Side-chain changes in a minibinder against a DUF7837 protein

A tyrosine, with its broad ring and polar tip, lies among the hydrophobic and acidic strand residues of the binding site considered here. The target is a DUF7837 domain-containing protein from Haloferacales, and the binder is a three-helix design of 82 residues. All structures and effects described below come from computation, not from experiment.

Target sequence: MKLNDWMEGESHAPPSPLMTDSPPPLGHCPSCEREISAAWKLIEYDQADGDTGIFAECPSCEKVVKPE

Starting binder sequence: SKPARQMRQLMALMRRGIRQLAAVLARPSPASRRILERNRALAAIMREIYADLRVQPVSPELVAEYERTLDELQRYIDAVAQ

Predicted structure:
């Protein structure tokens, strides 16, 4: 789980390998509106409405956010 | 079940955060501020997830354990922040 790695204080990993099919982005940072790639995902969880909730670190703000 | 497994994983992360904070209390270091900041963010994440968890089909005992673990994490955060 990426959140566990973040708790250990590990630096962000090198960029993902070059691929023609990348995972879709998680959404935008609610503070700075930067698009957040899937590589920054910390945790997924099941929300009460049945959708998946996601927390990620915004690489620009360096804050933990819910992408929008 | 998947929701129960997720809750247990989340509690394990909080207990790890508690261990980090306990170590900071015993032996402050230049890393203490970063550990505090990370655990504050962790607690905020866990509170938001808790609002969803308590209405899901998981045992009330598991929900209560999650809440107790989160309360404990917050107590350690508060202790380090003093």
């Amino acid at each position: 789980m990426k959140l566990n790695d973040w708790m250990e204080g590990e630096s962000h990993a090198p960029p993902s390998p070059l691929m023609t099919d990348s995972p879709p982005p998680l959404g935008h940072c609610p503070s700075c509106e930067r698009e957040i790639s899937a590589a920054w995902k910390l945790i997924e969880y099941d929300q009460a409405d049945g959708d998946t909730g996601i927390f990620a670190e915004c690489p620009s703000c360096e804050k933990v956010v819910k992408p929008e | 079940s998947k929701p129960a497994r997720q809750m247990r994983q989340l509690m394990a992360l909080m207990r790890r955060g508690i261990r980090q904070l306990a170590a900071v209390l015993a032996r402050p270091s230049p890393a203490s501020r970063r550990i505090l900041e990370r655990n504050r963010a962790l607690a905020a994440i866990m509170r938001e997830i808790y609002a969803d968890l308590r209405v899901q089909p998981v045992s009330p005992e598991l929900v209560a354990e999650y809440e107790r673990t989160l309360d404990e994490l917050q107590r350690y955060i508060d202790a380090v922040a003093q």

Every change is in the binder. Each variant is built from, and compared with, the best design so far, called the reference.

The first variant is Lys2→Arg + Ile45→Ala. Lys2, in helix 1, forms a salt bridge with target Asp46, and Ile45, in helix 2, rests on target Phe55 and Val64. This sequence is predicted to bind more tightly and becomes the reference. Arg2 keeps the bridge and also lies against the aspartate, while Ala45 retains only Phe55. Binder Leu13, Arg38 and Ala41 now reach target Leu42, Glu57 and Val64, respectively. A smaller residue may let helix 2 settle closer, although neither change can be credited alone.

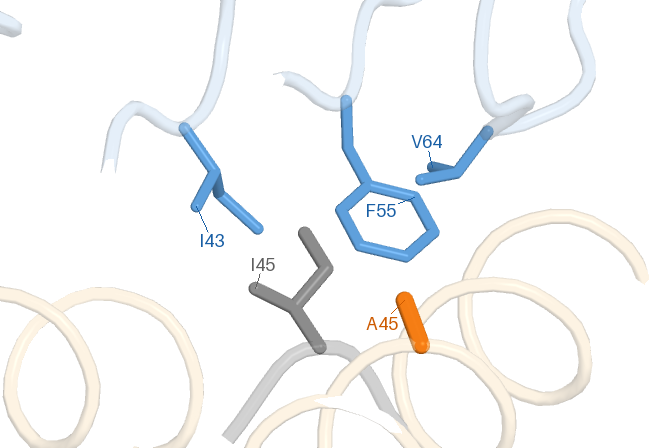
Ile45→Ala beside target Ile43, Phe55 and Val64, with the old side chain gray, the new one orange and target residues blue. Dashes in these pictures mark polar contacts in a single prediction; the description keeps to bonds found in a majority of the models.

Gln6→Met + Leu10→Met alters helix 1, where Gln6 touches target Tyr45 and hydrogen-bonds to the Asp46 backbone, and Leu10 meets target Ile43. Under these changes, predicted affinity moves downward. The complex cannot be modelled reliably, but methionine's inability to replace the glutamine hydrogen bond may contribute.

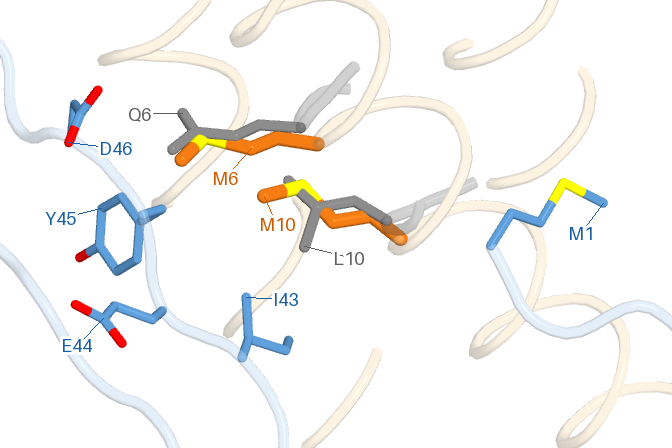
Gln6→Met + Leu10→Met near target Ile43, Tyr45 and Asp46.

Arg2→Glu + Ala41→Arg replaces the partner of target Asp46 and a helix 2 alanine touching target Val64. The computed direction for binding is downward. No dependable placement emerges. Repulsion between Glu2 and target Asp46, or crowding by the long arginine, could be responsible.

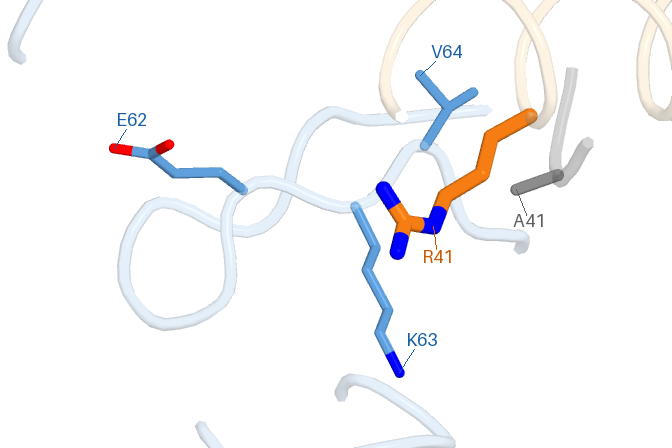
Ala41→Arg near target Glu62, Lys63 and Val64.

Next comes Asp52→Asn + Glu72→Thr. Asp52, in helix 2, nestles against target Tyr45, Gln47 and Ala48, hydrogen-bonding to the tyrosine and the alanine backbone; Glu72, in helix 3, has no lasting contact. Set against the reference, this variant is predicted to be a far weaker binder. Its geometry is uncertain, and although location casts suspicion on position 52, the pair does not isolate it.

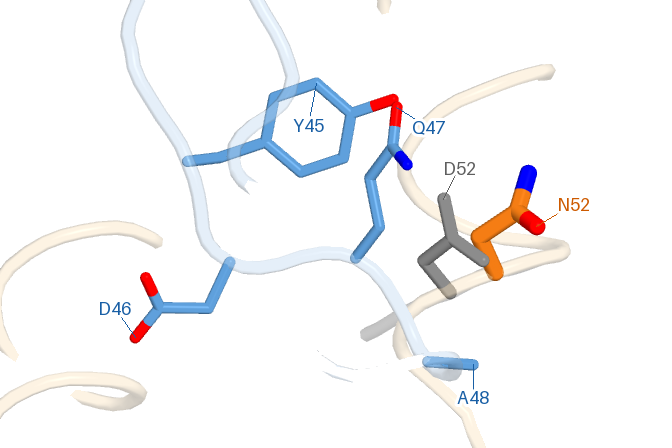
Asp52→Asn laid onto the reference pose, with target Tyr45, Asp46, Gln47 and Ala48.

Gln9→Ile + Ile49→Val changes a helix 1 glutamine without a regular partner and a helix 2 isoleucine lying on target Ile43, Tyr45 and Phe55. Relative to the reference, the pair makes a poorer predicted binder. The new contacts cannot be assigned with confidence, so the cause remains open.

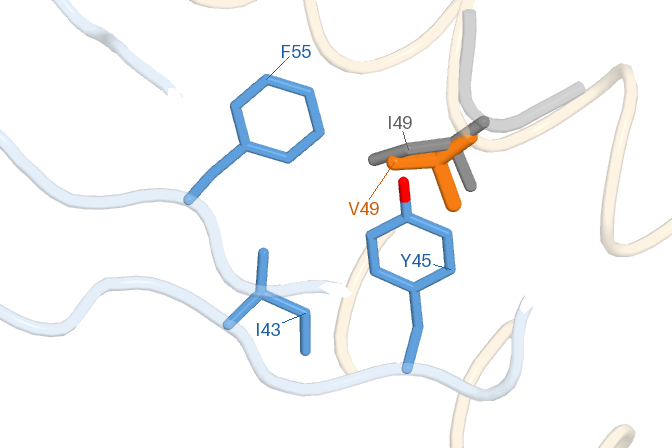
Ile49→Val beside target Ile43, Tyr45 and Phe55.

Arg38→Gln + Asp52→Gln involves the helix 2 salt bridge to target Glu57 and the hydrogen bonds to target Tyr45 and Ala48. With both glutamines present, modelled binding appears greatly diminished. The binder finds no well-defined position. Each change removes a charge and alters side-chain reach, which could disturb polar contacts at both ends of the site.

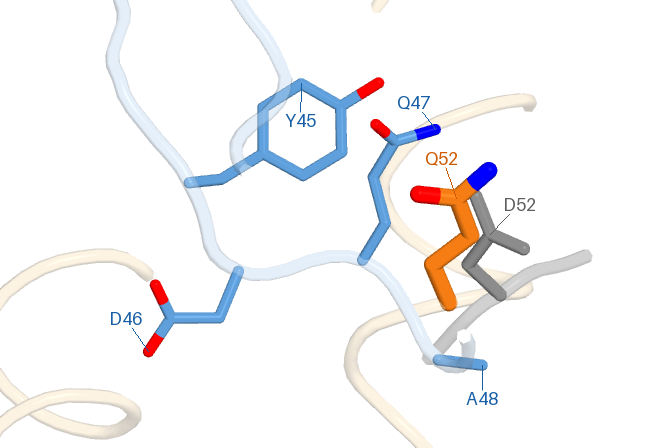
Asp52→Gln near target Tyr45, Asp46, Gln47 and Ala48.

Gln9→Trp places a large ring at a helix 1 position that has no consistent contact. The resulting sequence is expected to bind about as tightly, and the reference stands. Trp9 does reach target Leu42 and Ile43, which suggests that added hydrophobic contact is not sufficient in itself.

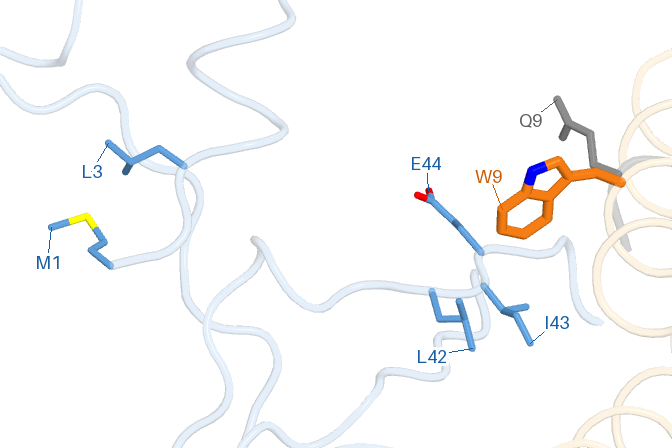
Gln9→Trp near target Leu42, Ile43 and Glu44.

Arg38→His + Ala45→Phe exchanges the helix 2 residues facing target Glu57 and Phe55. Under this pair, computed affinity falls steeply. No trustworthy arrangement is obtained. Histidine, shorter and mostly neutral, probably cannot sustain the salt bridge, and phenylalanine may be too large for the space that alanine occupies.

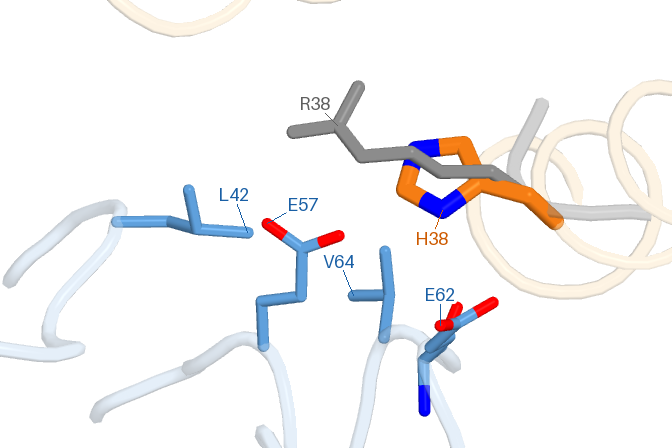
Arg38→His among target Leu42, Glu57, Glu62 and Val64.

Gln6→Ala shortens the helix 1 residue that meets target Tyr45 and the Asp46 backbone. For predicted binding, the direction is downward. Ala6 touches target Ile43 instead, and the binder shifts: its Leu13, Arg38 and Ala41 lose their packing against target Ile43, Glu57 and Val64, while its Leu42 gains target Val64 and its Gln56 bonds to the Asp46 backbone. The glutamine at position 6 thus seems to help hold the interface in register.

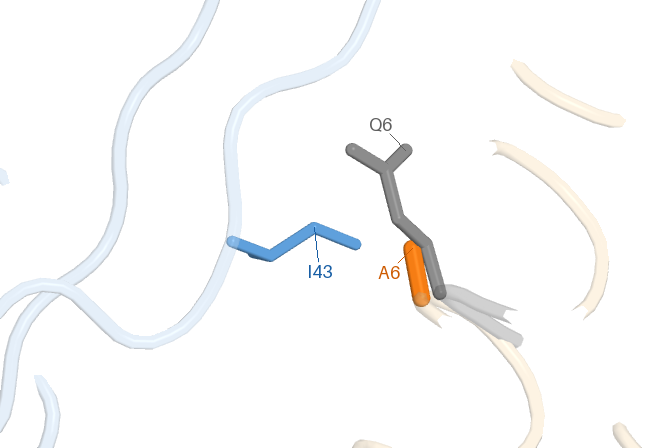
Gln6→Ala beside target Ile43, with the old binder laid onto the new pose.

Ala41→Ser adds a hydroxyl to the helix 2 residue resting on target Val64. Set against the reference, this variant is a far stronger predicted binder and takes its place. Ser41 touches target Lys63 and Val64 and hydrogen-bonds to the backbone of that valine, which binder Leu42 now also contacts. The likely explanation is that serine satisfies an exposed backbone group of the strand while adding very little bulk.

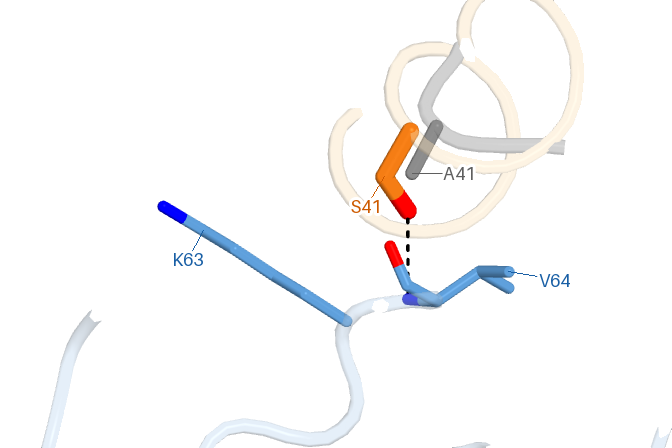
Ala41→Ser beside target Lys63 and Val64.

Ala26→Glu + Met46→Leu affects a helix 1 alanine with no stable contact and a helix 2 methionine that grazes target Ile43. The pair yields a binder predicted to be equivalent to the reference and is not retained. Neither new residue engages the target steadily, consistent with a peripheral role.

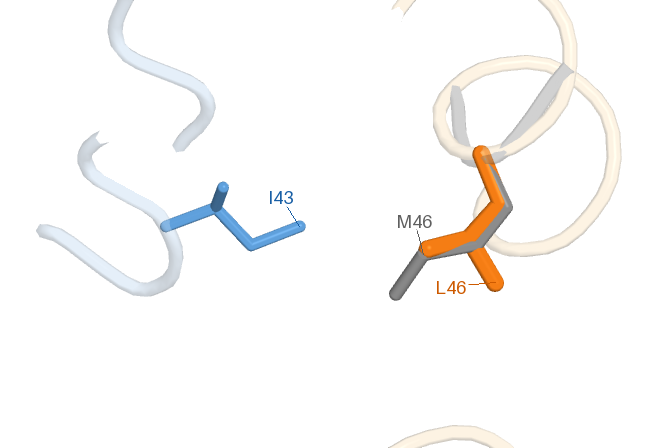
Met46→Leu near target Ile43.

Leu25→Arg + Pro60→Ser changes residues in helices 1 and 3, neither in sustained contact with the target. In their presence, computed binding appears unaffected, and the reference is kept. The replacements also stay clear of the interface, which probably explains their neutrality.

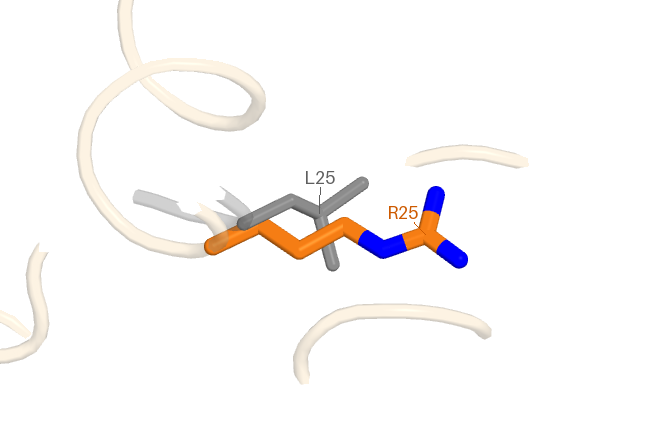
Leu25→Arg, with no target residue close enough to be drawn.

Arg34→Pro + Glu48→Leu replaces helix 2 residues that form salt bridges with target Glu62 and Lys66, respectively; Glu48 also leans on target Phe55. This sequence is predicted to bind with much the same tightness and is not carried forward. Pro34 only brushes the target glutamate, and Leu48 keeps the phenylalanine contact. Both bridges are gone, so they may contribute little, as is common for ion pairs exposed to water.

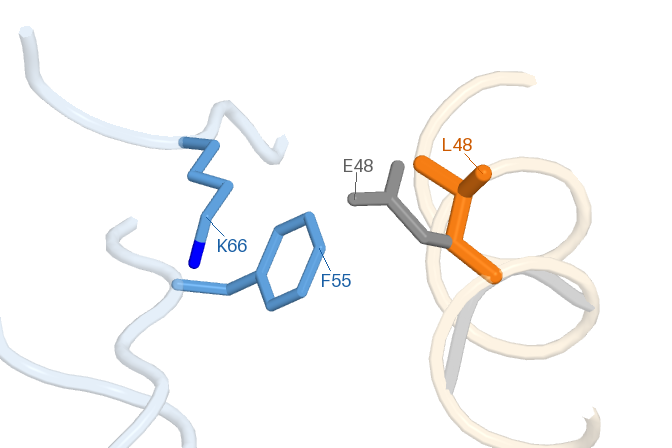
Glu48→Leu beside target Phe55 and Lys66.

Asp52→Asn now appears alone, at the position that hydrogen-bonds to target Tyr45 and the Ala48 backbone. Under this change, predicted affinity moves sharply downward. Asn52 keeps the backbone bond but loses the bond to the tyrosine and its packing against Ala48. In helix 1, Arg2 no longer lies against target Asp46, and Gln6 loses both target Tyr45 and its backbone bond. Since the two side chains are nearly equal in size, the carboxylate itself probably matters, and this change could account for the earlier result with Glu72→Thr.

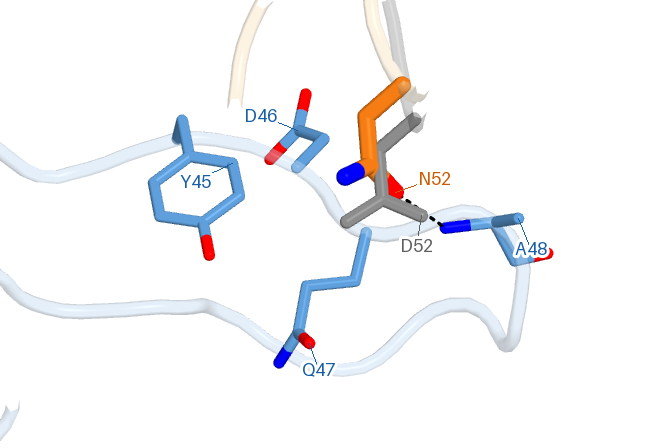
Asp52→Asn among target Tyr45, Asp46, Gln47 and Ala48.

Gln6→Glu + Ile49→Val modifies the glutamine bonded to the target Asp46 backbone and the isoleucine covering target Ile43, Tyr45 and Phe55. The computed effect on binding is strongly downward. Glu6 still meets the tyrosine but loses the hydrogen bond and brings a negative charge close to Asp46. Binder Val49 and Leu13 lose target Ile43, while Gln9 gains it. Charge repulsion is a plausible cause, though the valine's share is unresolved.

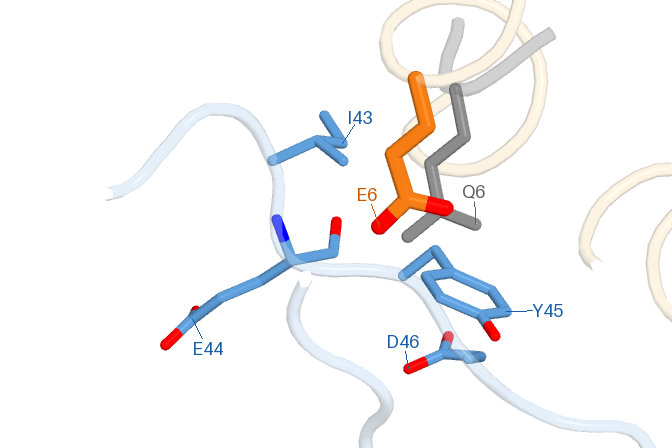
Gln6→Glu near target Ile43, Glu44, Tyr45 and Asp46.

Leu13→Lys introduces a charge where helix 1 lies against target Leu42 and Ile43. The variant is modelled as an equivalent binder, leaving the reference in place. Lys13 preserves both contacts and hydrogen-bonds to the target Leu42 backbone. Its hydrocarbon stem apparently substitutes for leucine, while the new bond may only repay the cost of drawing a charge partly out of water.

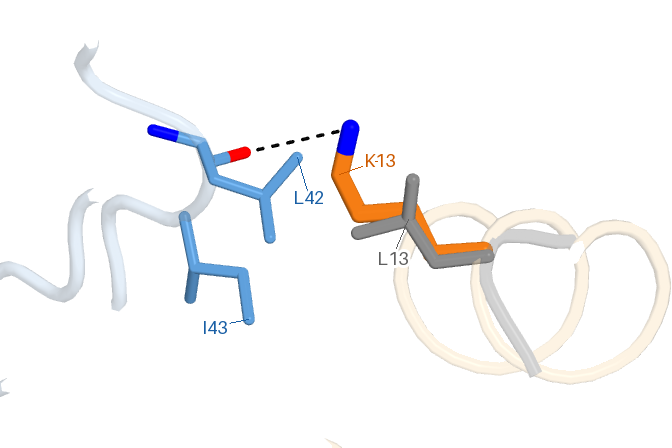
Leu13→Lys beside target Leu42 and Ile43.

Ser41→His replaces the serine that touches target Lys63 and Val64 and bonds to the valine backbone. Relative to the reference, it makes a poorer predicted binder. His41 contacts both residues but lacks the hydrogen bond, supporting the inference that this position favors a small, well-placed hydroxyl.

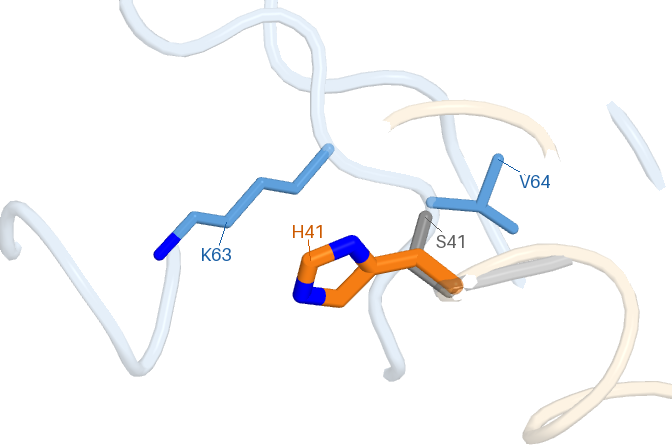
Ser41→His beside target Lys63 and Val64.

Leu10→Ala + Ile49→Ala trims hydrophobic residues in helices 1 and 2. Both touch target Ile43, and Ile49 also meets target Tyr45 and Phe55. With these alanines present, predicted binding appears enhanced, and the variant becomes the reference. Ala10 scarcely reaches Ile43, and Ala49 keeps only Tyr45. Binder Gln9 and Leu53 gain those same target residues, respectively, and Gln56, in a binder loop, bonds to the target Asp46 backbone. Meanwhile, binder Arg2 and Ser41 lose their packing against target Asp46 and Lys63, and Asp52 loses its hydrogen bond to the tyrosine, so that bond alone is unlikely to explain the preference for aspartate. Reduced bulk may let the helices reseat, but the two changes are not separated.

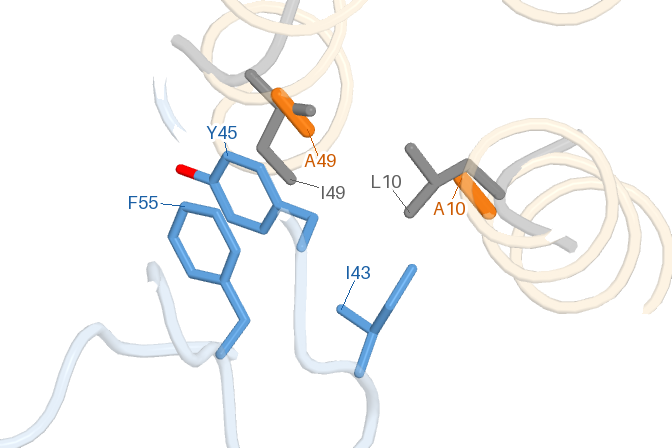
Leu10→Ala + Ile49→Ala beside target Ile43, Tyr45 and Phe55.

Glu61→Asp + Tyr76→Ser alters helix 3 residues that have no persistent target partner. The sequence is predicted to bind with essentially unchanged tightness and is not adopted. Neither replacement engages the target. The bond from binder Gln56 to the target Asp46 backbone disappears, suggesting that it is dispensable.

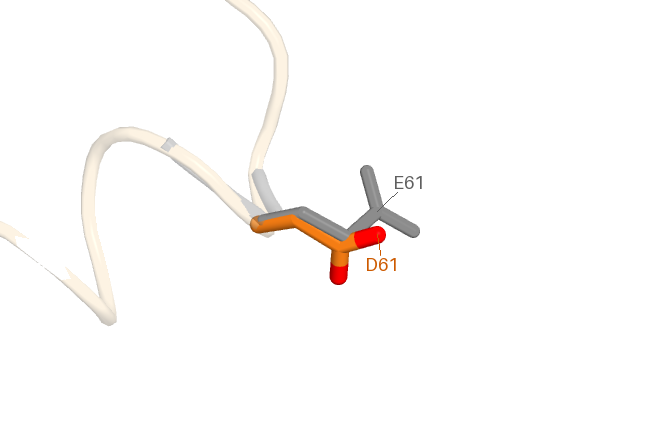
Glu61→Asp, with no target residue near enough to be shown.

The best design overall carries Lys2→Arg + Leu10→Ala + Ala41→Ser + Ile45→Ala + Ile49→Ala. It is predicted to bind far better than the starting design, and its interface is modelled with confidence.

Final binder sequence: SRPARQMRQAMALMRRGIRQLAAVLARPSPASRRILERNRSLAAAMREAYADLRVQPVSPELVAEYERTLDELQRYIDAVAQ

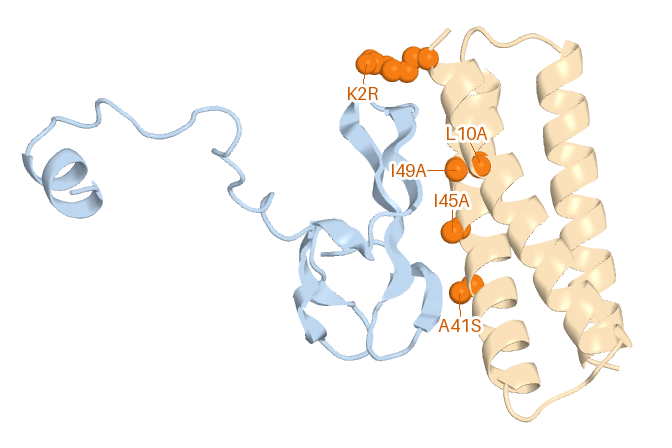
The final complex, with the target pale blue, the binder pale orange and side chains that differ from the start as orange spheres.

The predictions favor a binder that reaches the target's backbone with precisely chosen polar groups. The clearest preferences, each supported by a single change, are serine at binder position 41 for target Val64, aspartate at 52 for target Tyr45, Gln47 and the Ala48 loop, and glutamine at 6 for target Tyr45 and Asp46. Opposite target Phe55, Tyr45 and Ile43, the favored design has alanines at 45, 49 and 10, with binder Leu13, Leu42 and Leu53 providing hydrophobic contact around them. That evidence comes from paired changes, and smaller is not automatically better, since both variants with valine at 49 fare worse. Arginines at 2 and 38 complement target Asp46 and Glu57, although neither is tested alone.

The predictions disfavor histidine at 41, alanine at 6 and a neutral amide at 52. Less directly, they argue against acidic residues at 2 or 6 near target Asp46, methionines at 6 and 10 together, arginine at 41, an aromatic ring at 45 and loss of the charge at 38. They offer little reward for extra contacts at 9 or 13, or for changes away from the interface.